Engineer: The target is a DUF3368 domain-containing protein from Cyanophyceae, perhaps one domain of it: MLIKRVIINSSPLIVLFKSKQTDLLPQLFDEILVPGAVWDEVTAGRKNDVAATGLMKVSWAQRIEMTEISPEVLAWDLGKGESAVLGLALKKPGFAVIIDDRAARRCAQSFGVVTMLF
The starting binder is a nanobody, numbered, like the target, sequentially along the chain shown: QVKLEESGGGSVQTGGSLRLTCAASGRTFSDYIMGWFRQAPGKEREFVSGISSDGGVTGYADSVKGRFTISRDNAKNTVDLQMNSLKPEDTAIYYCAAGRKRKGGLSKESVLYWGQGTQVTVSS

Predicted structure:
């Protein structure tokens, strides 16, 4: 099954910037959503952080605010970025999530949300 | 075993404010996701607000969003619910709830410990 729409968390996004592999994202996916909480985590780094400066420069990352976290996601006690990723995925059918934390992946699986790991 | 006690309930006029406090005794408070539920007469108990074990993630029912604020103090083993701009529809018994992490802990069926409740009455 071909996945064209994704929501990406901080850790995998940072890894792709630091490995200079972010060009893969727009080659593989038509829509790449970055929740506001994730965006803020990535860009809170030091001035010369590759991921922080790189995220602000790319044209393919779409910032989406997700400030309200449902009780079902809250119950998993995830981090703020992970909670925003999963909260957004519940509202956007057809999006997969790119997350690497084991608890966040289990949370996604419990909701039937497709997970991907790079 | 955790024992939860609510306080701060009472009667106010529409537009007023109340602050509910839930105090826990027993185990360390930081082991739990905490929240508030409410039950109006003739209705099922419903989720109001929740807060993650470290306080970093909060959630609210749509009906209270922007008016209520949940906070916790793990050193004091308390969870507070600041209720502003109160409406008659907020009239209910409010229950403190504690749930286990990562296992649907604040779903109504998964709550481990309930308080006995405190009445909030909002007159028009």
């Amino acid at each position: 099954m071909l996945i064209k729409r994704v929501i990406i968390n901080s850790s995998p996004l940072i890894v792709l910037f630091k490995s200079k592999q972010t060009d893969l994202l727009p080659q593989l996916f038509d829509e790449i959503l970055v929740p506001g909480a994730v965006w803020d985590e990535v860009t809170a780094g030091r001035k010369n952080d590759v991921a922080a400066t790189g995220l602000m420069k790319v044209s393919w990352a779409q910032r989406i605010e997700m400030t309200e976290i449902s009780p079902e996601v809250l119950a998993w006690d995830l981090g703020k970025g992970e909670s925003a990723v999963l909260g957004l995925a519940l509202k956007k059918p057809g999006f997969a999530v790119i997350i690497d934390d084991r608890a966040a992946r289990r949370c996604a699986q419990s909701f039937g949300v497709v997970t991907m790991l790079f | 075993q955790v024992k939860l006690e609510e306080s701060g309930g009472g009667s106010v006029q529409t537009g007023g404010s109340l602050r509910l406090t839930c105090a826990a005794s027993g185990r360390t408070f930081s082991d739990y996701i905490m929240g508030w539920f409410r039950q109006a007469p003739g209705k099922e108990r419903e989720f109001v607000s929740g807060i993650s074990s470290d306080g970093g993630v909060t959630g609210y029912a749509d009906s209270v969003k922007g008016r209520f604020t949940i906070s916790r103090d793990n050193a004091k083993n308390t969870v507070d619910l600041q209720m502003n701009s109160l409406k008659p529809e907020d009239t209910a018994i409010y229950y403190c709830a504690a749930g286990r992490k990562r296992k649907g802990g604040l779903s109504k069926e998964s709550v481990l410990y309930w308080g006995q409740g405190t009445q909030v009455t909002v007159s028009s």
The structures are computed models, and every effect on binding reported here comes from a computed interface score, not an experiment. The first candidate carries R102W in CDR3. What does R102 do in the parent, and how does W102 fare?

Analyst: R102 shares a backbone-to-backbone hydrogen bond with target A75, and its side chain lies against target W76. The candidate is predicted to bind worse, so R102 stays. The model gives no trustworthy placement for W102, so its contacts can't be read. Perhaps the bulky, rigid ring is hard to fit where a flexible arginine lies.

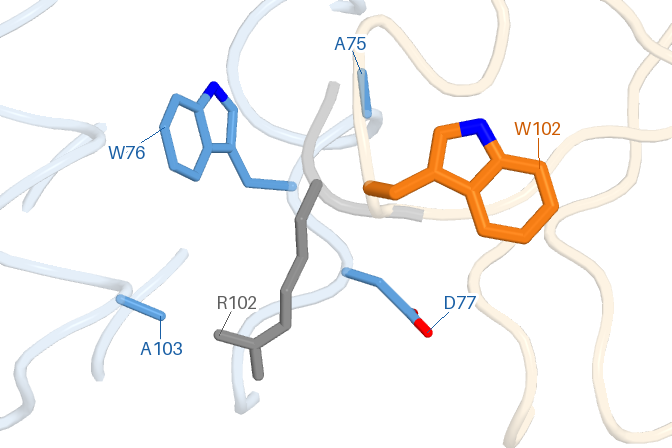
Close-up of R102W, with the old side chain in gray, the new one in orange and target residues A75, W76, D77 and A103 in blue. Dashes in these pictures mark polar contacts in a single prediction; the text follows the consensus of the predictions, so the two can differ.

Engineer: Next door is K101H, also in CDR3. Can a shorter, aromatic side chain stand in for the lysine?

Analyst: K101 rests against target D77, an acidic residue. K101H comes out behind in the prediction, and the parent keeps its lysine. Again the new residue's pose is too uncertain to interpret. One plausible reason is charge: lysine is reliably positive near that aspartate, while histidine is mostly neutral at ordinary pH.

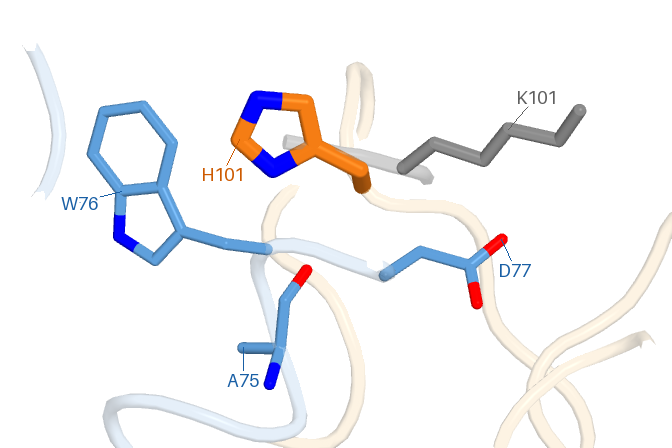
Close-up of K101H, with target residues A75, W76 and D77.

Engineer: Now a candidate with G50Q + V57L + T58I, all in CDR2. What is there beforehand?

Analyst: V57 is the main contact, nestled among target I69, L74, K80 and S83. G50 only grazes target L74, and T58 only grazes target I69. With all the substitutions in place, predicted binding is reduced, and none is kept. The new side chains have no dependable pose. All of them are larger or greasier than what they replace, so crowding is a fair guess, but the drop can't be pinned on any one.

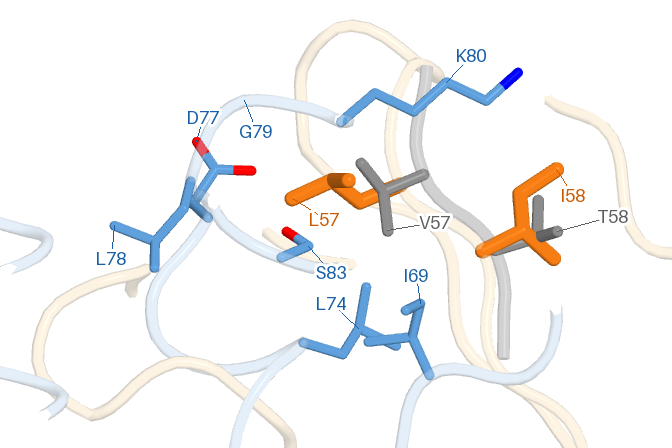
Close-up of V57L and T58I, the variant laid onto the earlier design's pose, with target residues I69, L74, D77, L78, G79, K80 and S83.

Engineer: G56L puts a hydrophobic side chain in CDR2 where there was none. What does G56 touch?

Analyst: Only the edge of target K80, and lightly. Predicted binding is essentially unchanged, so the parent still has G56. L56 makes the same slight contact with K80. A greasy side chain probably gains little beside a charged lysine.

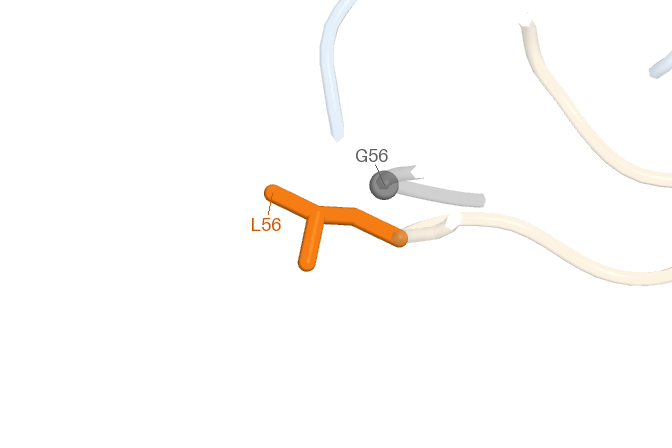
Close-up of G56L, with no target residue near enough to be drawn.

Engineer: The same glycine, then, but with G56Q. Does a polar side chain change the picture?

Analyst: The starting point is the same faint touch on target K80. This time the candidate is predicted to bind better, and Q56 joins the parent. Its own contact with K80 remains slight. The visible gains are elsewhere: I33 now also meets target L74, and K101 forms a salt bridge with target D77. How Q56 would bring these about isn't clear from the contacts.

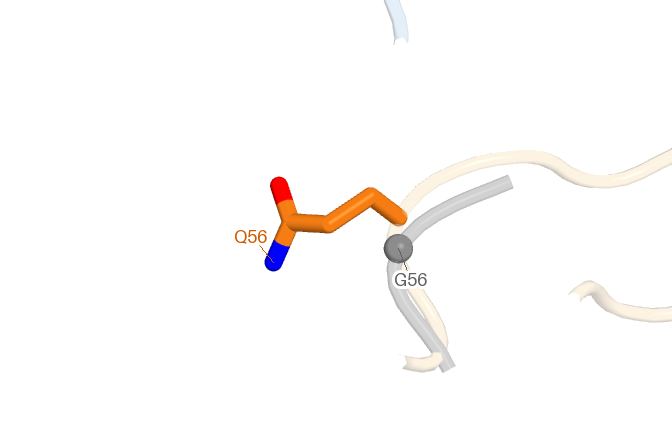
Close-up of G56Q, with no target residue near enough to be drawn.

Engineer: G59S is another CDR2 glycine given a small polar side chain. What does G59 contribute?

Analyst: Just light touches on target I69 and L74. With G59S the modelled interface improves by a large margin, and S59 is carried forward. The serine side chain hydrogen-bonds to the backbone of target I69 and sits against target L74. Glycine has no side chain to offer such a bond, which likely explains much of the gain.

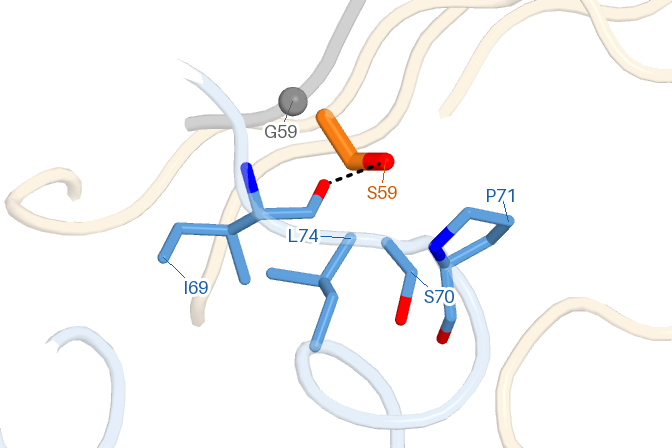
Close-up of G59S, with target residues I69, S70, P71 and L74.

Engineer: The following candidate combines I33L in CDR1 with G99L in CDR3. Which of these positions meets the target?

Analyst: I33 does, contacting target L74, A75 and D77; G99 has no lasting contact. Together the substitutions come out ahead in the prediction, and both enter the parent. L33 keeps L74 and A75 but not D77, and L99 still doesn't reach the target. Elsewhere, Q56 now lies against target K80 and L106 against target P71 and A75, while R102 loses a hydrogen bond to the backbone of target W76. The added hydrophobic contact at L106 may help, but the credit can't be divided between the substitutions.

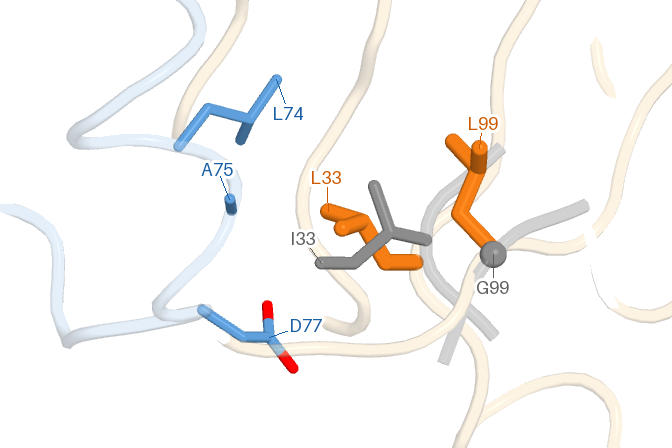
Close-up of I33L and G99L, with target residues L74, A75 and D77.

Engineer: I51Y + V57F + L106Y brings in aromatic rings at every changed position. What do they replace?

Analyst: V57 sits among target I69, L74, K80 and S83; L106 covers target P71, L74 and A75; I51 only brushes target L74. The candidate is predicted to bind far worse, and the parent stands. None of the new rings is placed with any confidence. Their size may be too much for these close-fitting spots, though the individual effects remain tangled.

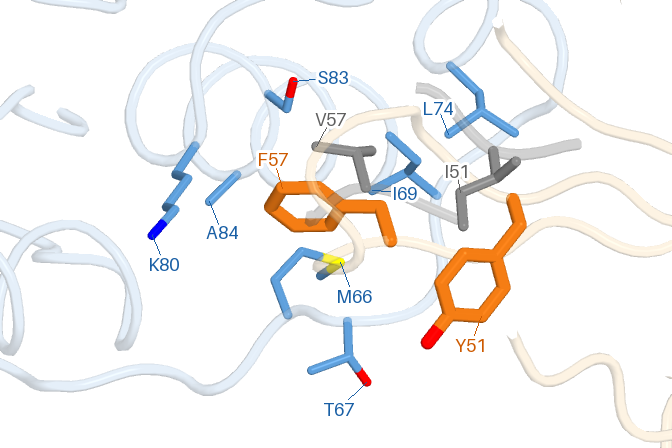
Close-up of V57F and I51Y, with target residues M66, T67, I69, L74, K80, S83 and A84.

Engineer: Next is S52T + S53M + S59L, all in CDR2. What do the serines do in the parent?

Analyst: S53 hydrogen-bonds to target D77 through both its backbone and its side chain. S59 bonds to the backbone of target I69 and touches target P71 and L74, while S52 makes light contact with target L74 and D77. Predicted binding is sharply reduced, and the serines remain. T52 does settle against L74 and D77, but M53 keeps only the backbone bond to D77, and L59 keeps only P71. Losing polar side chains that hydrogen-bond is the likely cost, shared in unknown proportion.

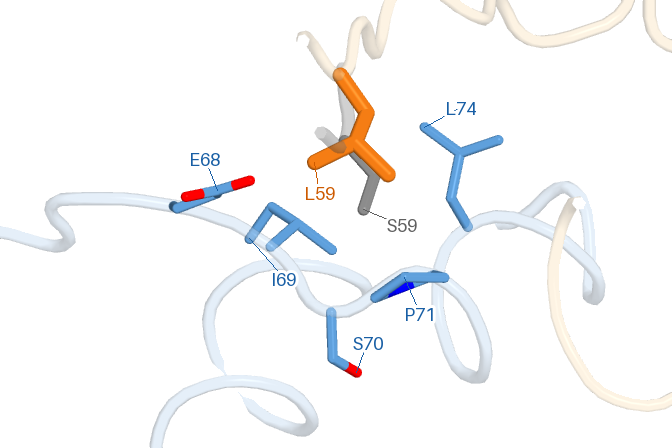
Close-up of S59L, with target residues E68, I69, S70, P71 and L74.

Engineer: G50W is alone this time. Could a large ring make use of the space by G50?

Analyst: G50 barely meets target L74. The modelled interface deteriorates badly, so the glycine stays. W50 does gain contact with L74, but S59 loses its own contact with that residue. The bulk probably disturbs neighbors that already fit well.

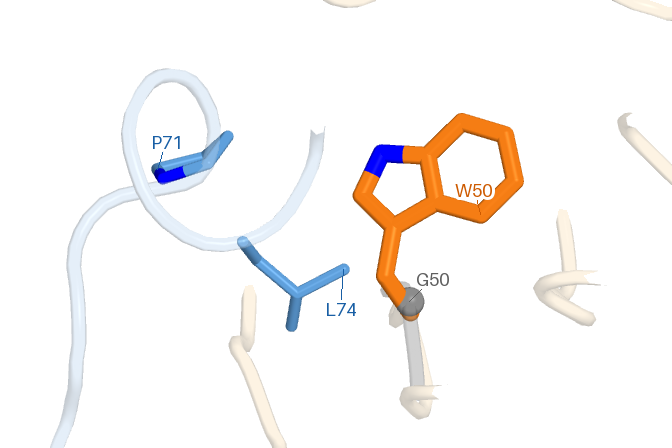
Close-up of G50W, with target residues P71 and L74.

Engineer: S59R + G105R + L106F spans CDR2 and CDR3. What is at stake?

Analyst: S59 has its bond to the backbone of target I69 plus contacts with target P71 and L74. L106 covers P71, L74 and A75, and G105 skims target P71, E72 and A75. This candidate falls far behind in the prediction, and nothing is carried forward. The new side chains lack a reliable pose. Fitting long, charged arginines into a close, partly greasy surface may be the difficulty, but the set doesn't show whether F106 helps or hurts.

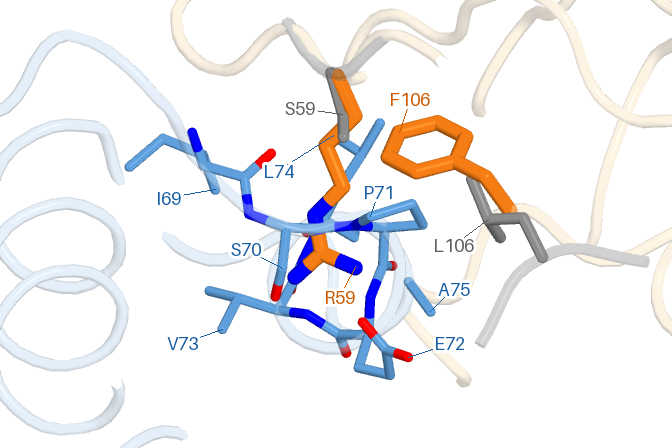
Close-up of S59R and L106F, the variant laid onto the earlier design's pose, with target residues I69, S70, P71, E72, V73, L74 and A75.

Engineer: And L33P + I51V + G105D?

Analyst: In the parent, L33 lies on target L74 and A75, I51 grazes L74, and G105 skims target P71, E72 and A75. The combination is predicted to bind worse, so the parent is unchanged. P33 touches target D77 instead of L74 and A75, V51 behaves like I51, and D105 has no lasting contact. S59 and L106 both lose target P71, and Q56 loses target K80. The smaller hydrophobic contact is a likely factor, without singling out one substitution.

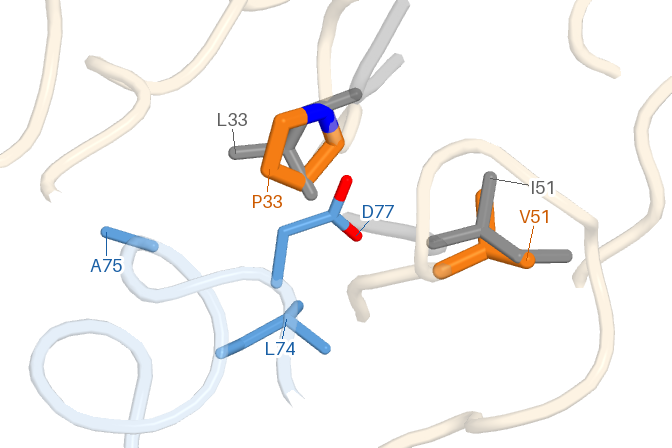
Close-up of L33P and I51V, with target residues L74, A75 and D77.

Engineer: S53E is on its own. What happens when this serine becomes an acid?

Analyst: S53 holds target D77 with backbone and side-chain hydrogen bonds. With S53E, predicted binding is much worse, and S53 remains. E53 still lies against D77, but both hydrogen bonds are gone. Since glutamate and aspartate are both negative, repulsion is the natural inference.

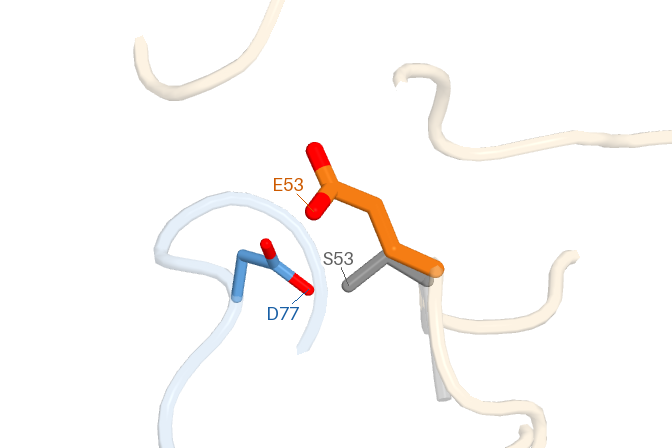
Close-up of S53E, with target residue D77.

Engineer: R102N + L106F + K108L is a CDR3 set, with F106 appearing again. What do the old residues touch?

Analyst: R102 has its backbone-to-backbone bond with target A75, L106 covers target P71, L74 and A75, and K108 has no lasting contact. The candidate is predicted to bind better, and all of its substitutions join the parent. N102 keeps the bond to A75, F106 keeps all of L106's contacts, and L108 still touches nothing steadily. K101 even loses its salt bridge with target D77. The contacts therefore don't explain the gain, and it belongs to the set as a whole.

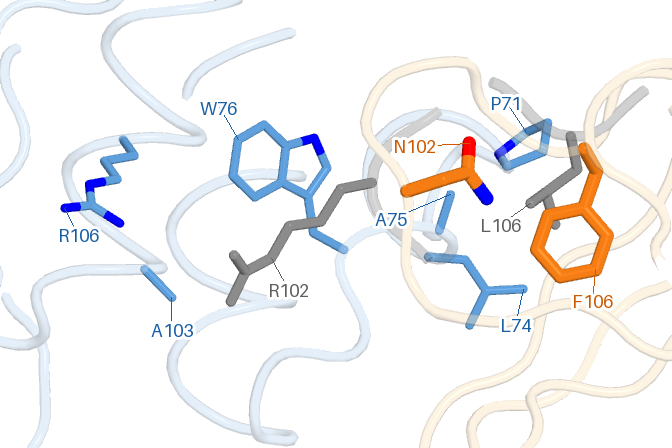
Close-up of L106F and R102N, with target residues P71, L74, A75, W76, A103 and R106.

Engineer: With F106 now in the parent, F106R tests that position alone. Can a charged chain replace the ring?

Analyst: F106 lies against target P71, L74 and A75. F106R comes out behind in the prediction, so F106 stays. R106 has no steady contact with the target. K101 regains its salt bridge with target D77 and N102 reaches target A75 and W76, yet S59 loses P71 and K103 loses W76. A charged arginine probably suits this greasy patch less well than an aromatic ring.

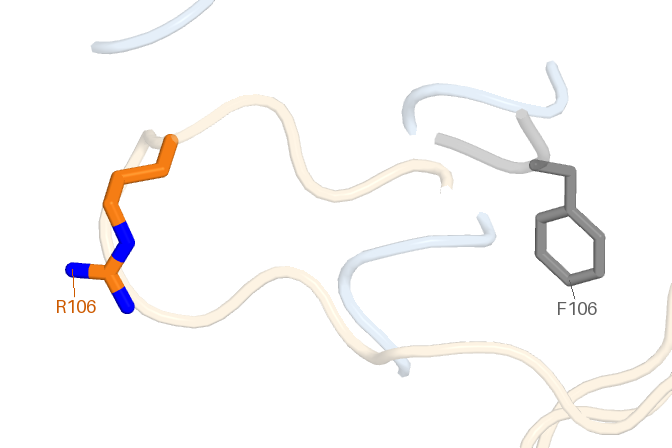
Close-up of F106R, the old binder laid onto the new pose, with no target residue near enough to be drawn.

Engineer: Which design stands as the overall best?

Analyst: The parent carrying G56Q, G59S, I33L, G99L, R102N, L106F and K108L. It is predicted to bind far better than the starting nanobody, with a confidently modelled interface.
Its sequence is: QVKLEESGGGSVQTGGSLRLTCAASGRTFSDYLMGWFRQAPGKEREFVSGISSDGQVTSYADSVKGRFTISRDNAKNTVDLQMNSLKPEDTAIYYCAALRKNKGGFSLESVLYWGQGTQVTVSS

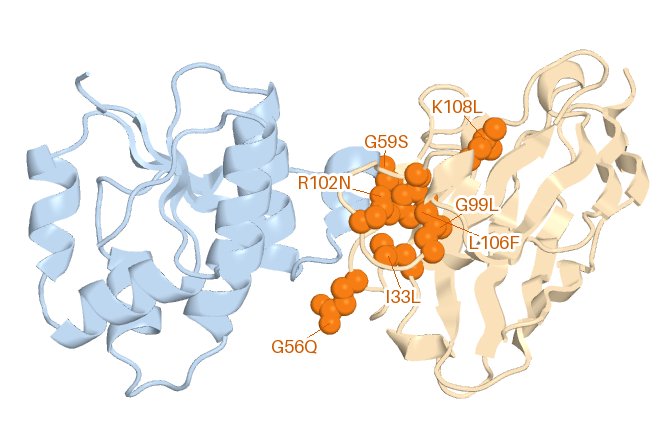
The whole final complex, target in pale blue and binder in pale orange, with the side chains that differ from the start as orange spheres.

Engineer: So what does this target want from a binder?

Analyst: The predictions favor a greasy center with well-placed polar contacts around it. Target P71, L74 and A75 call for hydrophobic side chains: F106 covers all of them, and arginine there is worse. L33 and V57 add to this core; their replacements fare badly only within sets, so the preference for them is tentative.

Around the core, small polar residues do best. S59 bonds to the backbone of target I69 and clearly beats glycine, while leucine and arginine there appear only in losing sets. S53 holds target D77, where an added negative charge is strongly disfavored. Q56 is favored over glycine or leucine near target K80, for reasons the contacts leave open. At K101, lysine is favored over histidine, though its salt bridge isn't essential, since the final design lacks it.

Bulk is the thing to avoid at G50, where tryptophan alone does great harm, and at R102, where tryptophan also loses. G105 is best left alone for now, as its replacements appear only in losing sets. F47, against target P71, and K65, paired with target E68, are untested but worth keeping.